# Mutating an antibody Fv against a DUF427 domain-containing protein

The target was a bacterial DUF427 domain-containing protein.

Target sequence: MRATFNGQTLAESDATVVVEGNHYFPPESVDWELLEATDTHTTCPWKGVASYWSVADAGPEAKDVAWAYPDPKDAAKEITNHVAFWRGVVVEP

Starting Fv, numbered sequentially along each chain (heavy, H:; light, L:; unprefixed residues are the target's): VH: EVQLVESGGGLVKPGGSLKLSCAASGFTLSSYGMSWVRQTPEKRLEWVAMISKHLGLTYYPDSVKGRFTISRDNAKNTLYLQMSSLRSEDTAMYYCARSGALRGFEYWGQGTLVTVSA VL: DIQMTQSPASQSASLGESVTITCLASQTVSKELAWYQQKPGKSPQLLIYAIDKLYDGVPSRFSGSGSGTKFSFKISSLQAEDFVSYYCQQRLLGRLTFGGGTKLEIK

Predicted structure:
Amino acid sequence: MRATFNGQTLAESDATVVVEGNHYFPPESVDWELLEATDTHTTCPWKGVASYWSVADAGPEAKDVAWAYPDPKDAAKEITNHVAFWRGVVVEP
Amino acid sequence: EVQLVESGGGLVKPGGSLKLSCAASGFTLSSYGMSWVRQTPEKRLEWVAMISKHLGLTYYPDSVKGRFTISRDNAKNTLYLQMSSLRSEDTAMYYCARSGALRGFEYWGQGTLVTVSA
Amino acid sequence: DIQMTQSPASQSASLGESVTITCLASQTVSKELAWYQQKPGKSPQLLIYAIDKLYDGVPSRFSGSGSGTKFSFKISSLQAEDFVSYYCQQRLLGRLTFGGGTKLEIK
């Protein structure tokens, strides 16, 4: 699996975990230098609190396009710090 | 305002070890990706280690993997390169550099010289 | 790892001329393609980032272009201070490779 945004490769792994149709990339497969943490948080009843990242220096369409659960609830422990992508990020084999 | 100052270089015999330091000021070290880049006597630039800003994940090229270790001490705002099993081809000027996202290496130190010779 | 083949290794030119330096990647790379200048006895200095973006304070006579595997760096209207060394650098998934360098010499 590979996650790309506007010609940049954000993550690549053959070991993603699929949860609710989203590919969660292992943290070591993510290019964290391309990402900037934001103050956006959401709460999932069974996964816990998600933190969000934007693609750095890529404008408003790149805001909050990545999320992860740094301290998930027990049912989601396998995706701790794994990163999923949405919106303008292309996730494909 | 941003400064990177390397130290710890010197003369070392083949098979020896050396630990380089990079003192950072003007920014919080853990908020940025940091790299070590060396320049050989032939003037080639070679990346040798990187530590990521978020989780502190480390990356190395095959040429030094298993011999070099990058680390940081956030309390001292200092980056390190532990080198072991040194070879003559490791002779170089060693720079620390701060990674930007798309911006490459905006900030470099002055370098510290490592000479590996019998 | 990705190989970066930089050419030429050296180039002679006169003041006011233009020169082009190229880097060829062994495979398609990301937009994280940069160009550095290095003066004798100094560390490298960033000139161009993201293929074609001029770093702050860099004169507009410097430019970059390219895509995929082939990238070019051009200096228009060479000044005396430009006769130094230049390097390209790619970055993909946290791993970095530099070109072999180009030494620019005054004729």

Nothing was measured: all structures and binding effects are computational predictions.

## H:A101H/H:L102N/L:L93Q

Following H:A101H/H:L102N/L:L93Q, the target was predicted to be bound far worse than by the starting baseline. In CDR-H3, H:A101 had rested against E33 and H:L102 against Q8; the histidine lay against A56 instead, and the asparagine only grazed D57. In CDR-L3, glutamine loosened the leucine's fit against T9, A11 and E12. H:G33 and H:K53 also lost hydrogen bonds to E33.

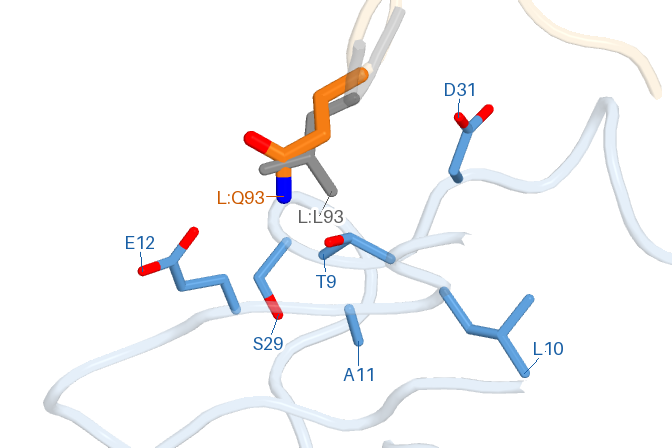
L:L93Q beside T9, A11 and E12, with the old side chain gray, the new one orange and target residues blue. Throughout, dashed lines are the polar contacts of just the one model drawn; the text counts only contacts that most of the models share.

## H:L55I/H:R103H/L:L93N

The expected effect of H:L55I/H:R103H/L:L93N on affinity was strongly detrimental. H:L55 in CDR-H2 had leaned on W32, H:R103 had brushed D57, and L:L93 had covered the T9–E12 strand. No reliable pose emerged, so contacts could not explain the loss.

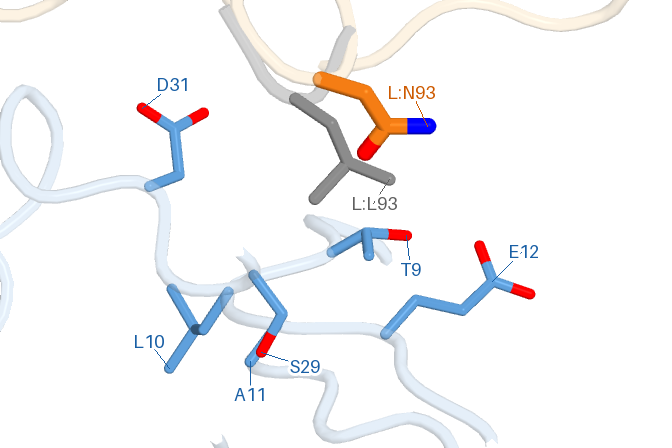
L:L93N with T9, A11 and E12.

## H:A101R/L:E32Y/L:G94K

In terms of predicted binding, H:A101R/L:E32Y/L:G94K was a large step backward. The arginine formed a salt bridge with E36, and the lysine bonded to the E28 backbone. However, tyrosine gave up the hydrogen bond from L:E32, in CDR-L1, to Q8, while H:M50 and H:K53 left E33. The new contacts apparently could not compensate.

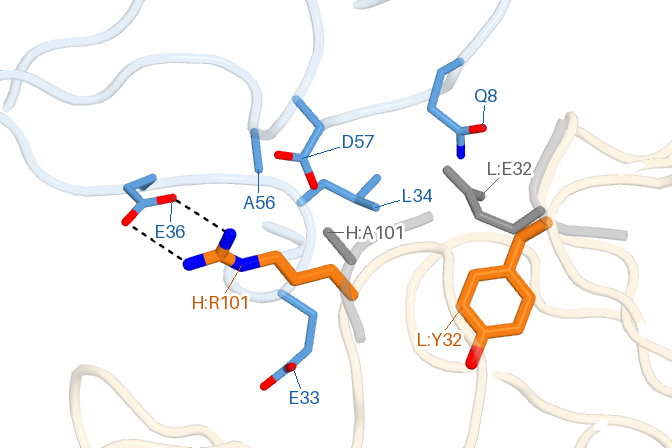
H:A101R and L:E32Y with Q8, E33, E36 and A56.

## H:A101G/H:E106A/L:S30N

With H:A101G/H:E106A/L:S30N, the modelled association seemed to improve, and this mutant became the baseline. L:S30 in CDR-L1 had only skimmed G7–T9, whereas the longer asparagine nestled against Q8 and hydrogen-bonded to T9. Glycine eased away from E33, and H:R103 gained a salt bridge with D57. Position H:106 made no lasting contact, though removing its charge may have suited this acidic surface.

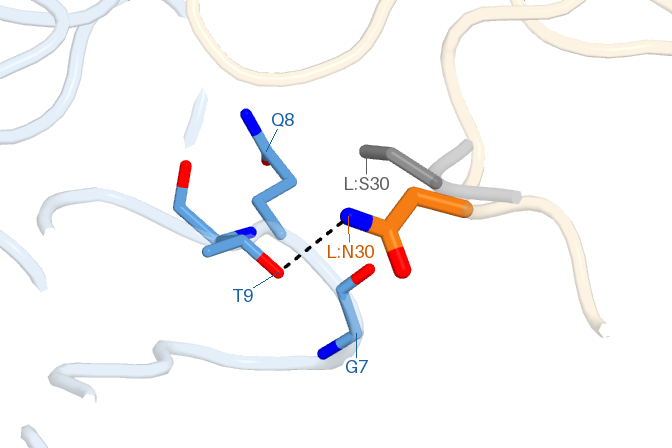
L:S30N with G7, Q8 and T9.

## H:Y32K/L:N30H/L:E32T

H:Y32K/L:N30H/L:E32T was predicted to be roughly neutral for binding, and the baseline stayed. Histidine kept the hydrogen bond to T9 and added one to the G7 backbone. Threonine removed an acid from beside D31 but lost contact with L34, so gains and losses may have cancelled. Position H:32 remained marginal to E33.

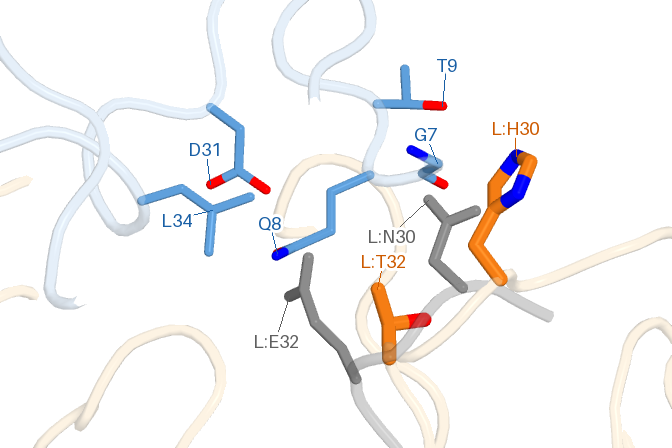
L:N30H and L:E32T with G7, T9, D31 and L34.

## H:S52N/H:G101L/L:R91Y

H:S52N/H:G101L/L:R91Y likely made the Fv a much looser binder, and it had no dependable computed pose. H:S52 and H:G101 had sat at the fringe of E33, while L:R91 had formed a salt bridge with D31. Tyrosine cannot supply that charge, which was one possible cause.

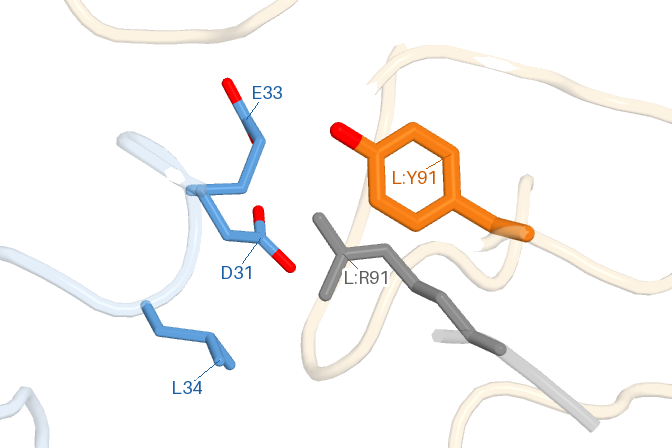
L:R91Y with D31, E33 and L34.

## H:G101N/H:R103H/L:K31Y

After H:G101N/H:R103H/L:K31Y, the target was expected to be held far more weakly than by the baseline. Alongside the glycine near E33, the mutations replaced an arginine paired with D57 and a lysine bonded to the N6 backbone. Losing positive charge plausibly hurt, but the pose was too uncertain to tell.

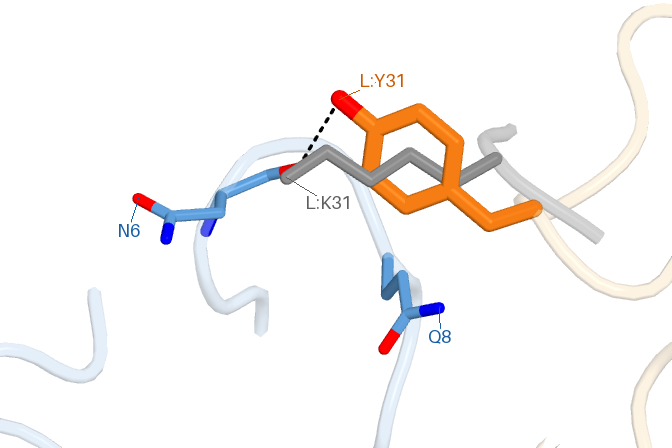
L:K31Y with N6 and Q8.

## L:G94N/L:L96I

The predicted effect of L:G94N/L:L96I on affinity was beneficial, and both mutations were carried forward. Glycine had hardly reached D31; asparagine supplied an amide that hydrogen-bonded to it. L:K31 also gained a backbone hydrogen bond with G7. Position L:96 made no lasting contact with either side chain, although an indirect role remained possible.

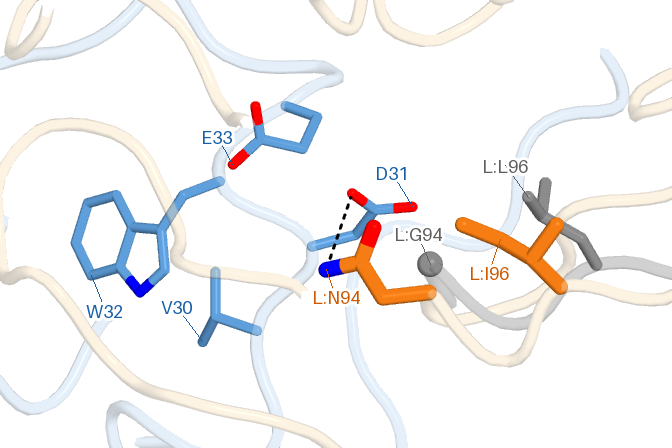
L:G94N and L:L96I with V30, D31 and E33.

## H:L55F/H:L57N

For computed binding, H:L55F/H:L57N was a major setback. Phenylalanine touched W32 and N81 just as leucine had, but asparagine traded the contact of H:L57 with P27 for one with E28. A polar amide is probably a poor partner for a proline ring. The hydrogen bond from L:N94 to D31 also disappeared.

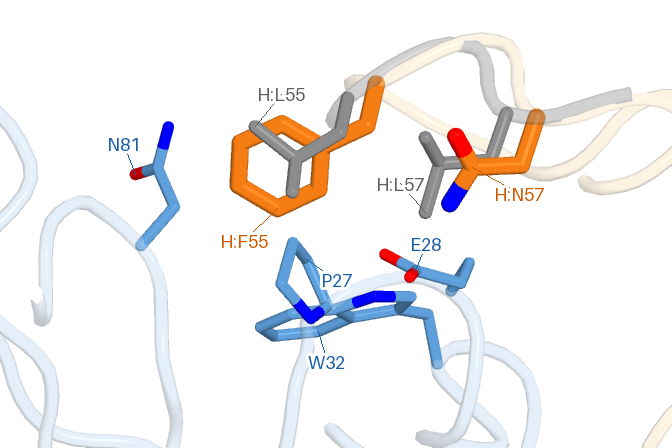
H:L55F and H:L57N with P27, E28, W32 and N81.

## H:L55F/H:L57F/H:G101K

With H:L55F/H:L57F/H:G101K, the predicted association seemed to deteriorate. H:F57 spread across P27, E28 and W32, H:F55 kept W32 but lost N81, and the lysine lay against A56. Meanwhile, H:K53 lost its hydrogen bond to the W32 backbone, suggesting that the bulkier rings had displaced the loop.

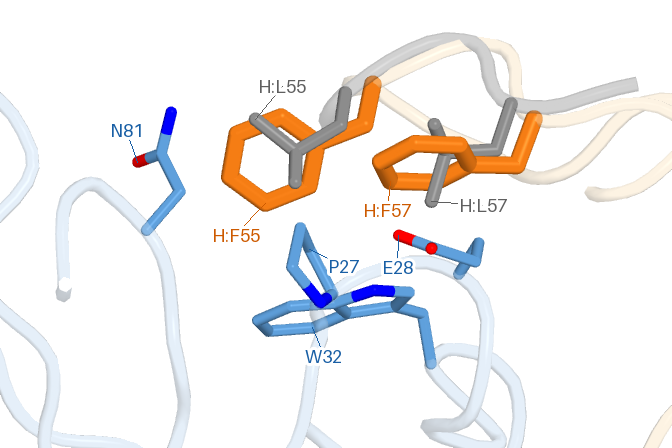
H:L57F and H:L55F with P27, E28, W32 and N81.

## H:S31D/H:G101K/L:E32N

H:S31D/H:G101K/L:E32N was computed to be favorable for binding and became the baseline. This time the lysine formed a salt bridge with D57. Asparagine replaced the glutamate that had sat uncomfortably near D31, and hydrogen-bonded to Q8. E33 lost contacts with H:M50 and H:K53 but gained hydrogen bonds from H:S99 and H:G100. H:D31, like the serine before it, stayed off the target. Better charge matching was a plausible explanation.

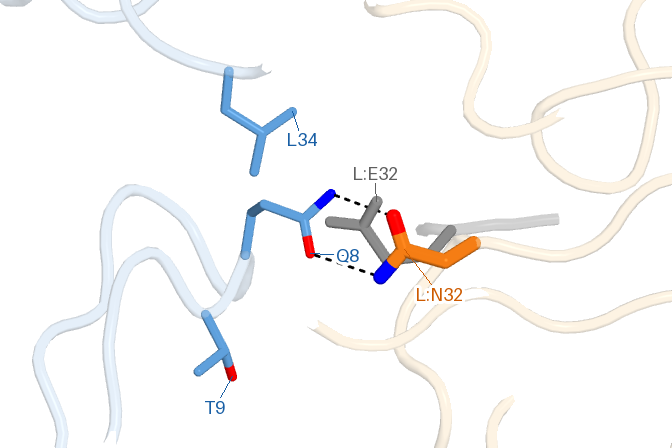
L:E32N with Q8, T9 and L34.

## H:G33S/H:Y59R/H:R103S

H:G33S/H:Y59R/H:R103S likely made the Fv bind far more loosely, according to the prediction. H:S33 hydrogen-bonded to E33, as the glycine backbone had. H:R59 kept the bond to the E28 backbone but lacked the tyrosine's snug fit. H:R103, by now paired with D31 and lying against L34, lost both contacts as serine, and L:R91 lost its salt bridge with E33.

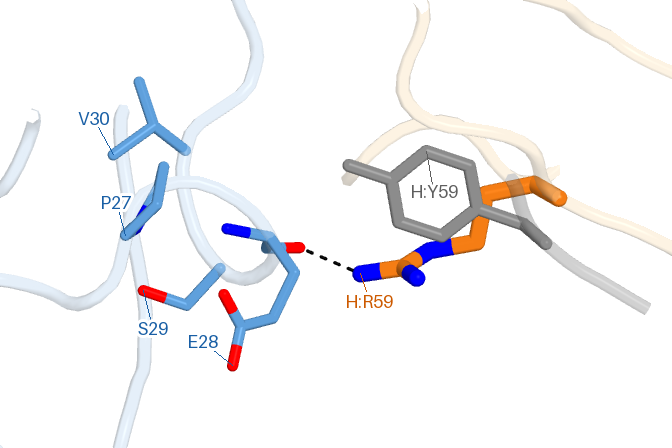
H:Y59R with P27, E28 and V30.

## L:L92G/L:L93V

Following L:L92G/L:L93V, the target was predicted to be bound much worse than by the baseline. The shorter valine still met T9 but no longer A11, hinting that the leucine's reach mattered. Position L:92 only exchanged a glancing contact with T9 for one with D31, although glycine may also have made CDR-L3 floppier.

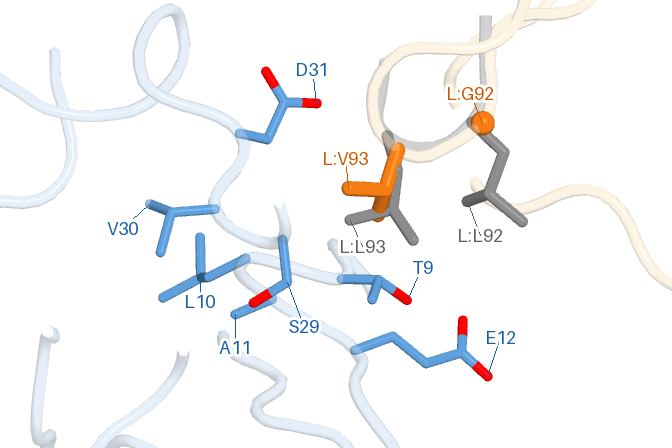
L:L93V and L:L92G with T9, A11 and D31.

## H:G33S/H:L57Y/L:L92N

The modelled effect of H:G33S/H:L57Y/L:L92N on affinity was detrimental. Serine bonded to and pressed against E33, and tyrosine extended the leucine's P27 contact to E28 and W32. Asparagine lost only a faint touch on T9. These contacts did not explain the decline.

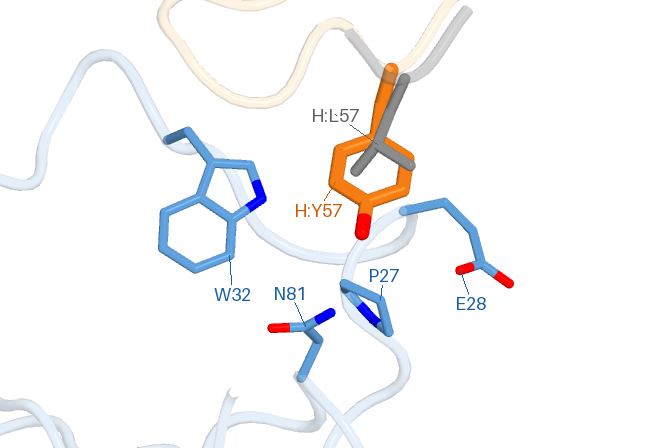
H:L57Y with P27, E28 and W32.

## H:S99T/H:K101G/L:N30K

In terms of expected binding, H:S99T/H:K101G/L:N30K was a step back. Threonine preserved the hydrogen bond to E33, but glycine gave up the D57 salt bridge. L:K30 lost the asparagine's hydrogen bonds to G7, Q8 and T9, and H:R103 parted from D31. Renewed E33 contacts from H:M50 and H:K53 apparently did not offset this.

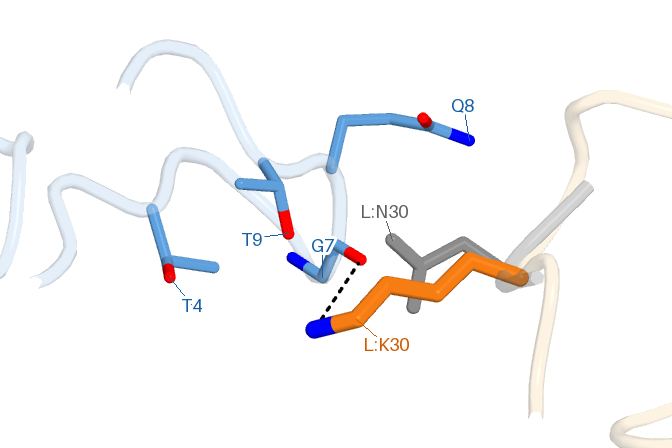
L:N30K with T4, G7, Q8 and T9.

## H:K53M/H:L55F/L:L92D

With H:K53M/H:L55F/L:L92D, the computed association seemed to deteriorate sharply. H:K53 had donated hydrogen bonds to the W32 and L35 backbone; methionine could not, and settled against E33. Phenylalanine kept W32 and added N81. The aspartate, replacing a leucine that grazed T9, brought a probably repulsive charge near E12. H:K101 also lost D57.

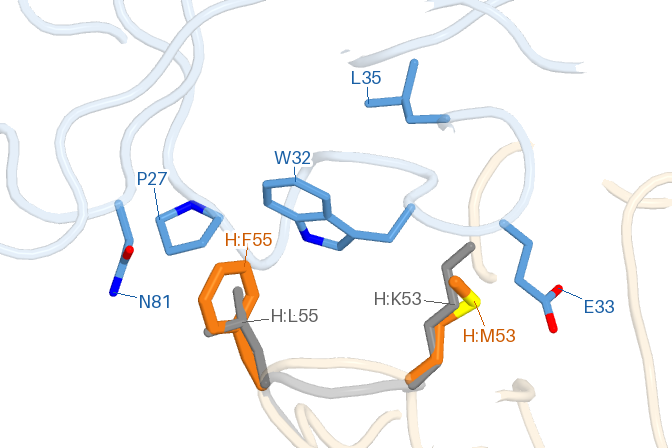
H:K53M and H:L55F with W32, E33, L35 and N81.

## H:Y59K/H:R103L/L:L92V

H:Y59K/H:R103L/L:L92V was predicted to be highly unfavorable for binding. Leucine retained the L34 contact but not the D31 salt bridge, suggesting that nonpolar bulk alone was insufficient. Lysine scarcely reached E28, which tyrosine had held, and valine fell away from T9. H:S99 and H:G100 lost their bonds to E33.

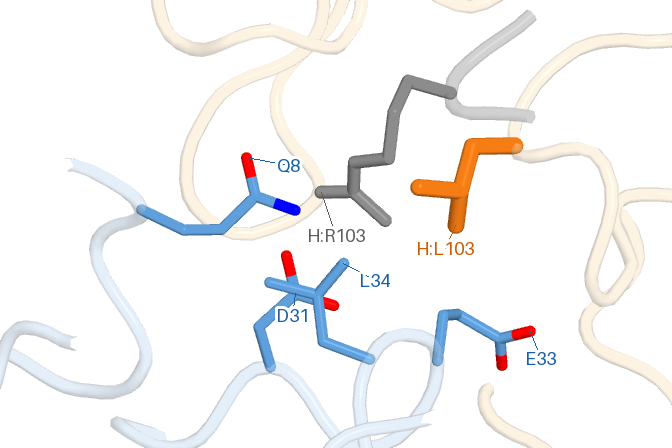
H:R103L with D31, E33 and L34.

## H:L55E/H:Y59Q/H:G100R

H:L55E/H:Y59Q/H:G100R likely left the Fv a far looser binder in the model. Glutamate abandoned W32, and glutamine bonded to the E28 backbone without the ring's close fit. H:R100 lost the glycine's backbone bond to E33, and H:R103 let go of D31 and L34. Added positive charge seemed of little use without a partner.

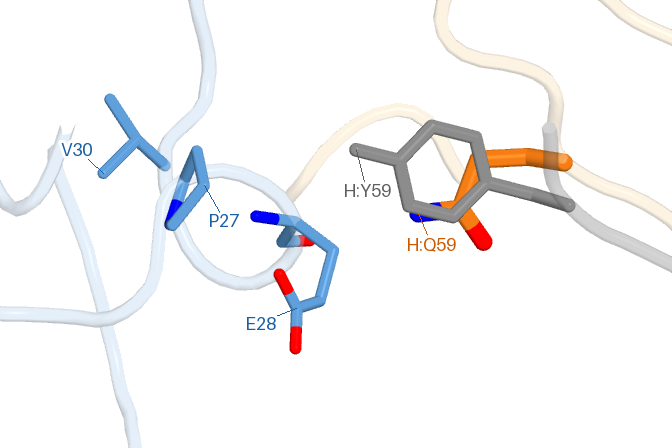
H:Y59Q with P27, E28 and V30.

## The resulting design

The best design overall was the baseline established by H:S31D/H:G101K/L:E32N. Relative to the start it carried H:S31D/H:A101K/H:E106A and L:S30N/L:E32N/L:G94N/L:L96I. It was predicted to bind far better, with a confidently modelled interface.

Final sequence: VH: EVQLVESGGGLVKPGGSLKLSCAASGFTLSDYGMSWVRQTPEKRLEWVAMISKHLGLTYYPDSVKGRFTISRDNAKNTLYLQMSSLRSEDTAMYYCARSGKLRGFAYWGQGTLVTVSA VL: DIQMTQSPASQSASLGESVTITCLASQTVNKNLAWYQQKPGKSPQLLIYAIDKLYDGVPSRFSGSGSGTKFSFKISSLQAEDFVSYYCQQRLLNRITFGGGTKLEIK

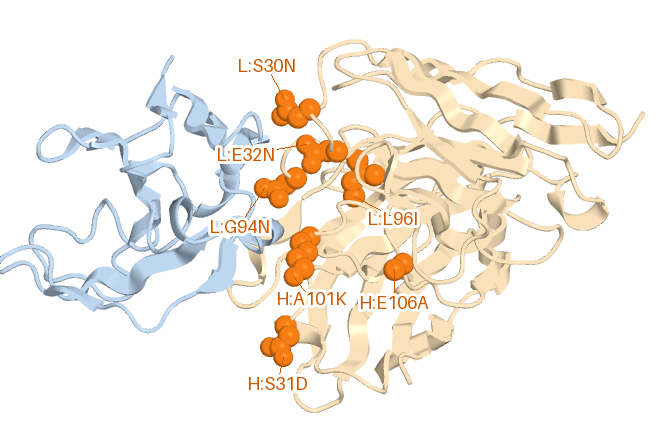
The whole final complex, with the target pale blue, the binder pale orange and side chains that differ from the start as orange spheres.

## What this target wants from a binder

The predictions favored well-placed positive charges facing the target's acids: H:K101 at D57, H:R103 at D31, and L:R91 at both D31 and E33. E33 also took hydrogen bonds from H:S99 and the backbones of H:G33 and H:G100.

Neutral amides suited the polar edges, with L:N30 against G7–T9, L:N32 at Q8, and L:N94 finally bonding to the E28 and V30 backbone. H:K53 served as a donor to the W32 and L35 backbone.

Leucine was favored for nonpolar contacts: H:L55 on W32, H:L57 on P27, and L:L93 on T9 and A11. The ring of H:Y59 suited E28.

The predictions argued against acids near D31 or E12, aromatic or polar replacements for those leucines, shortening L:L93, and giving up H:Y59 or either arginine. Because mutations always came in groups, these preferences remain inferences: H:G101K itself appeared in both a predicted loss and a predicted gain.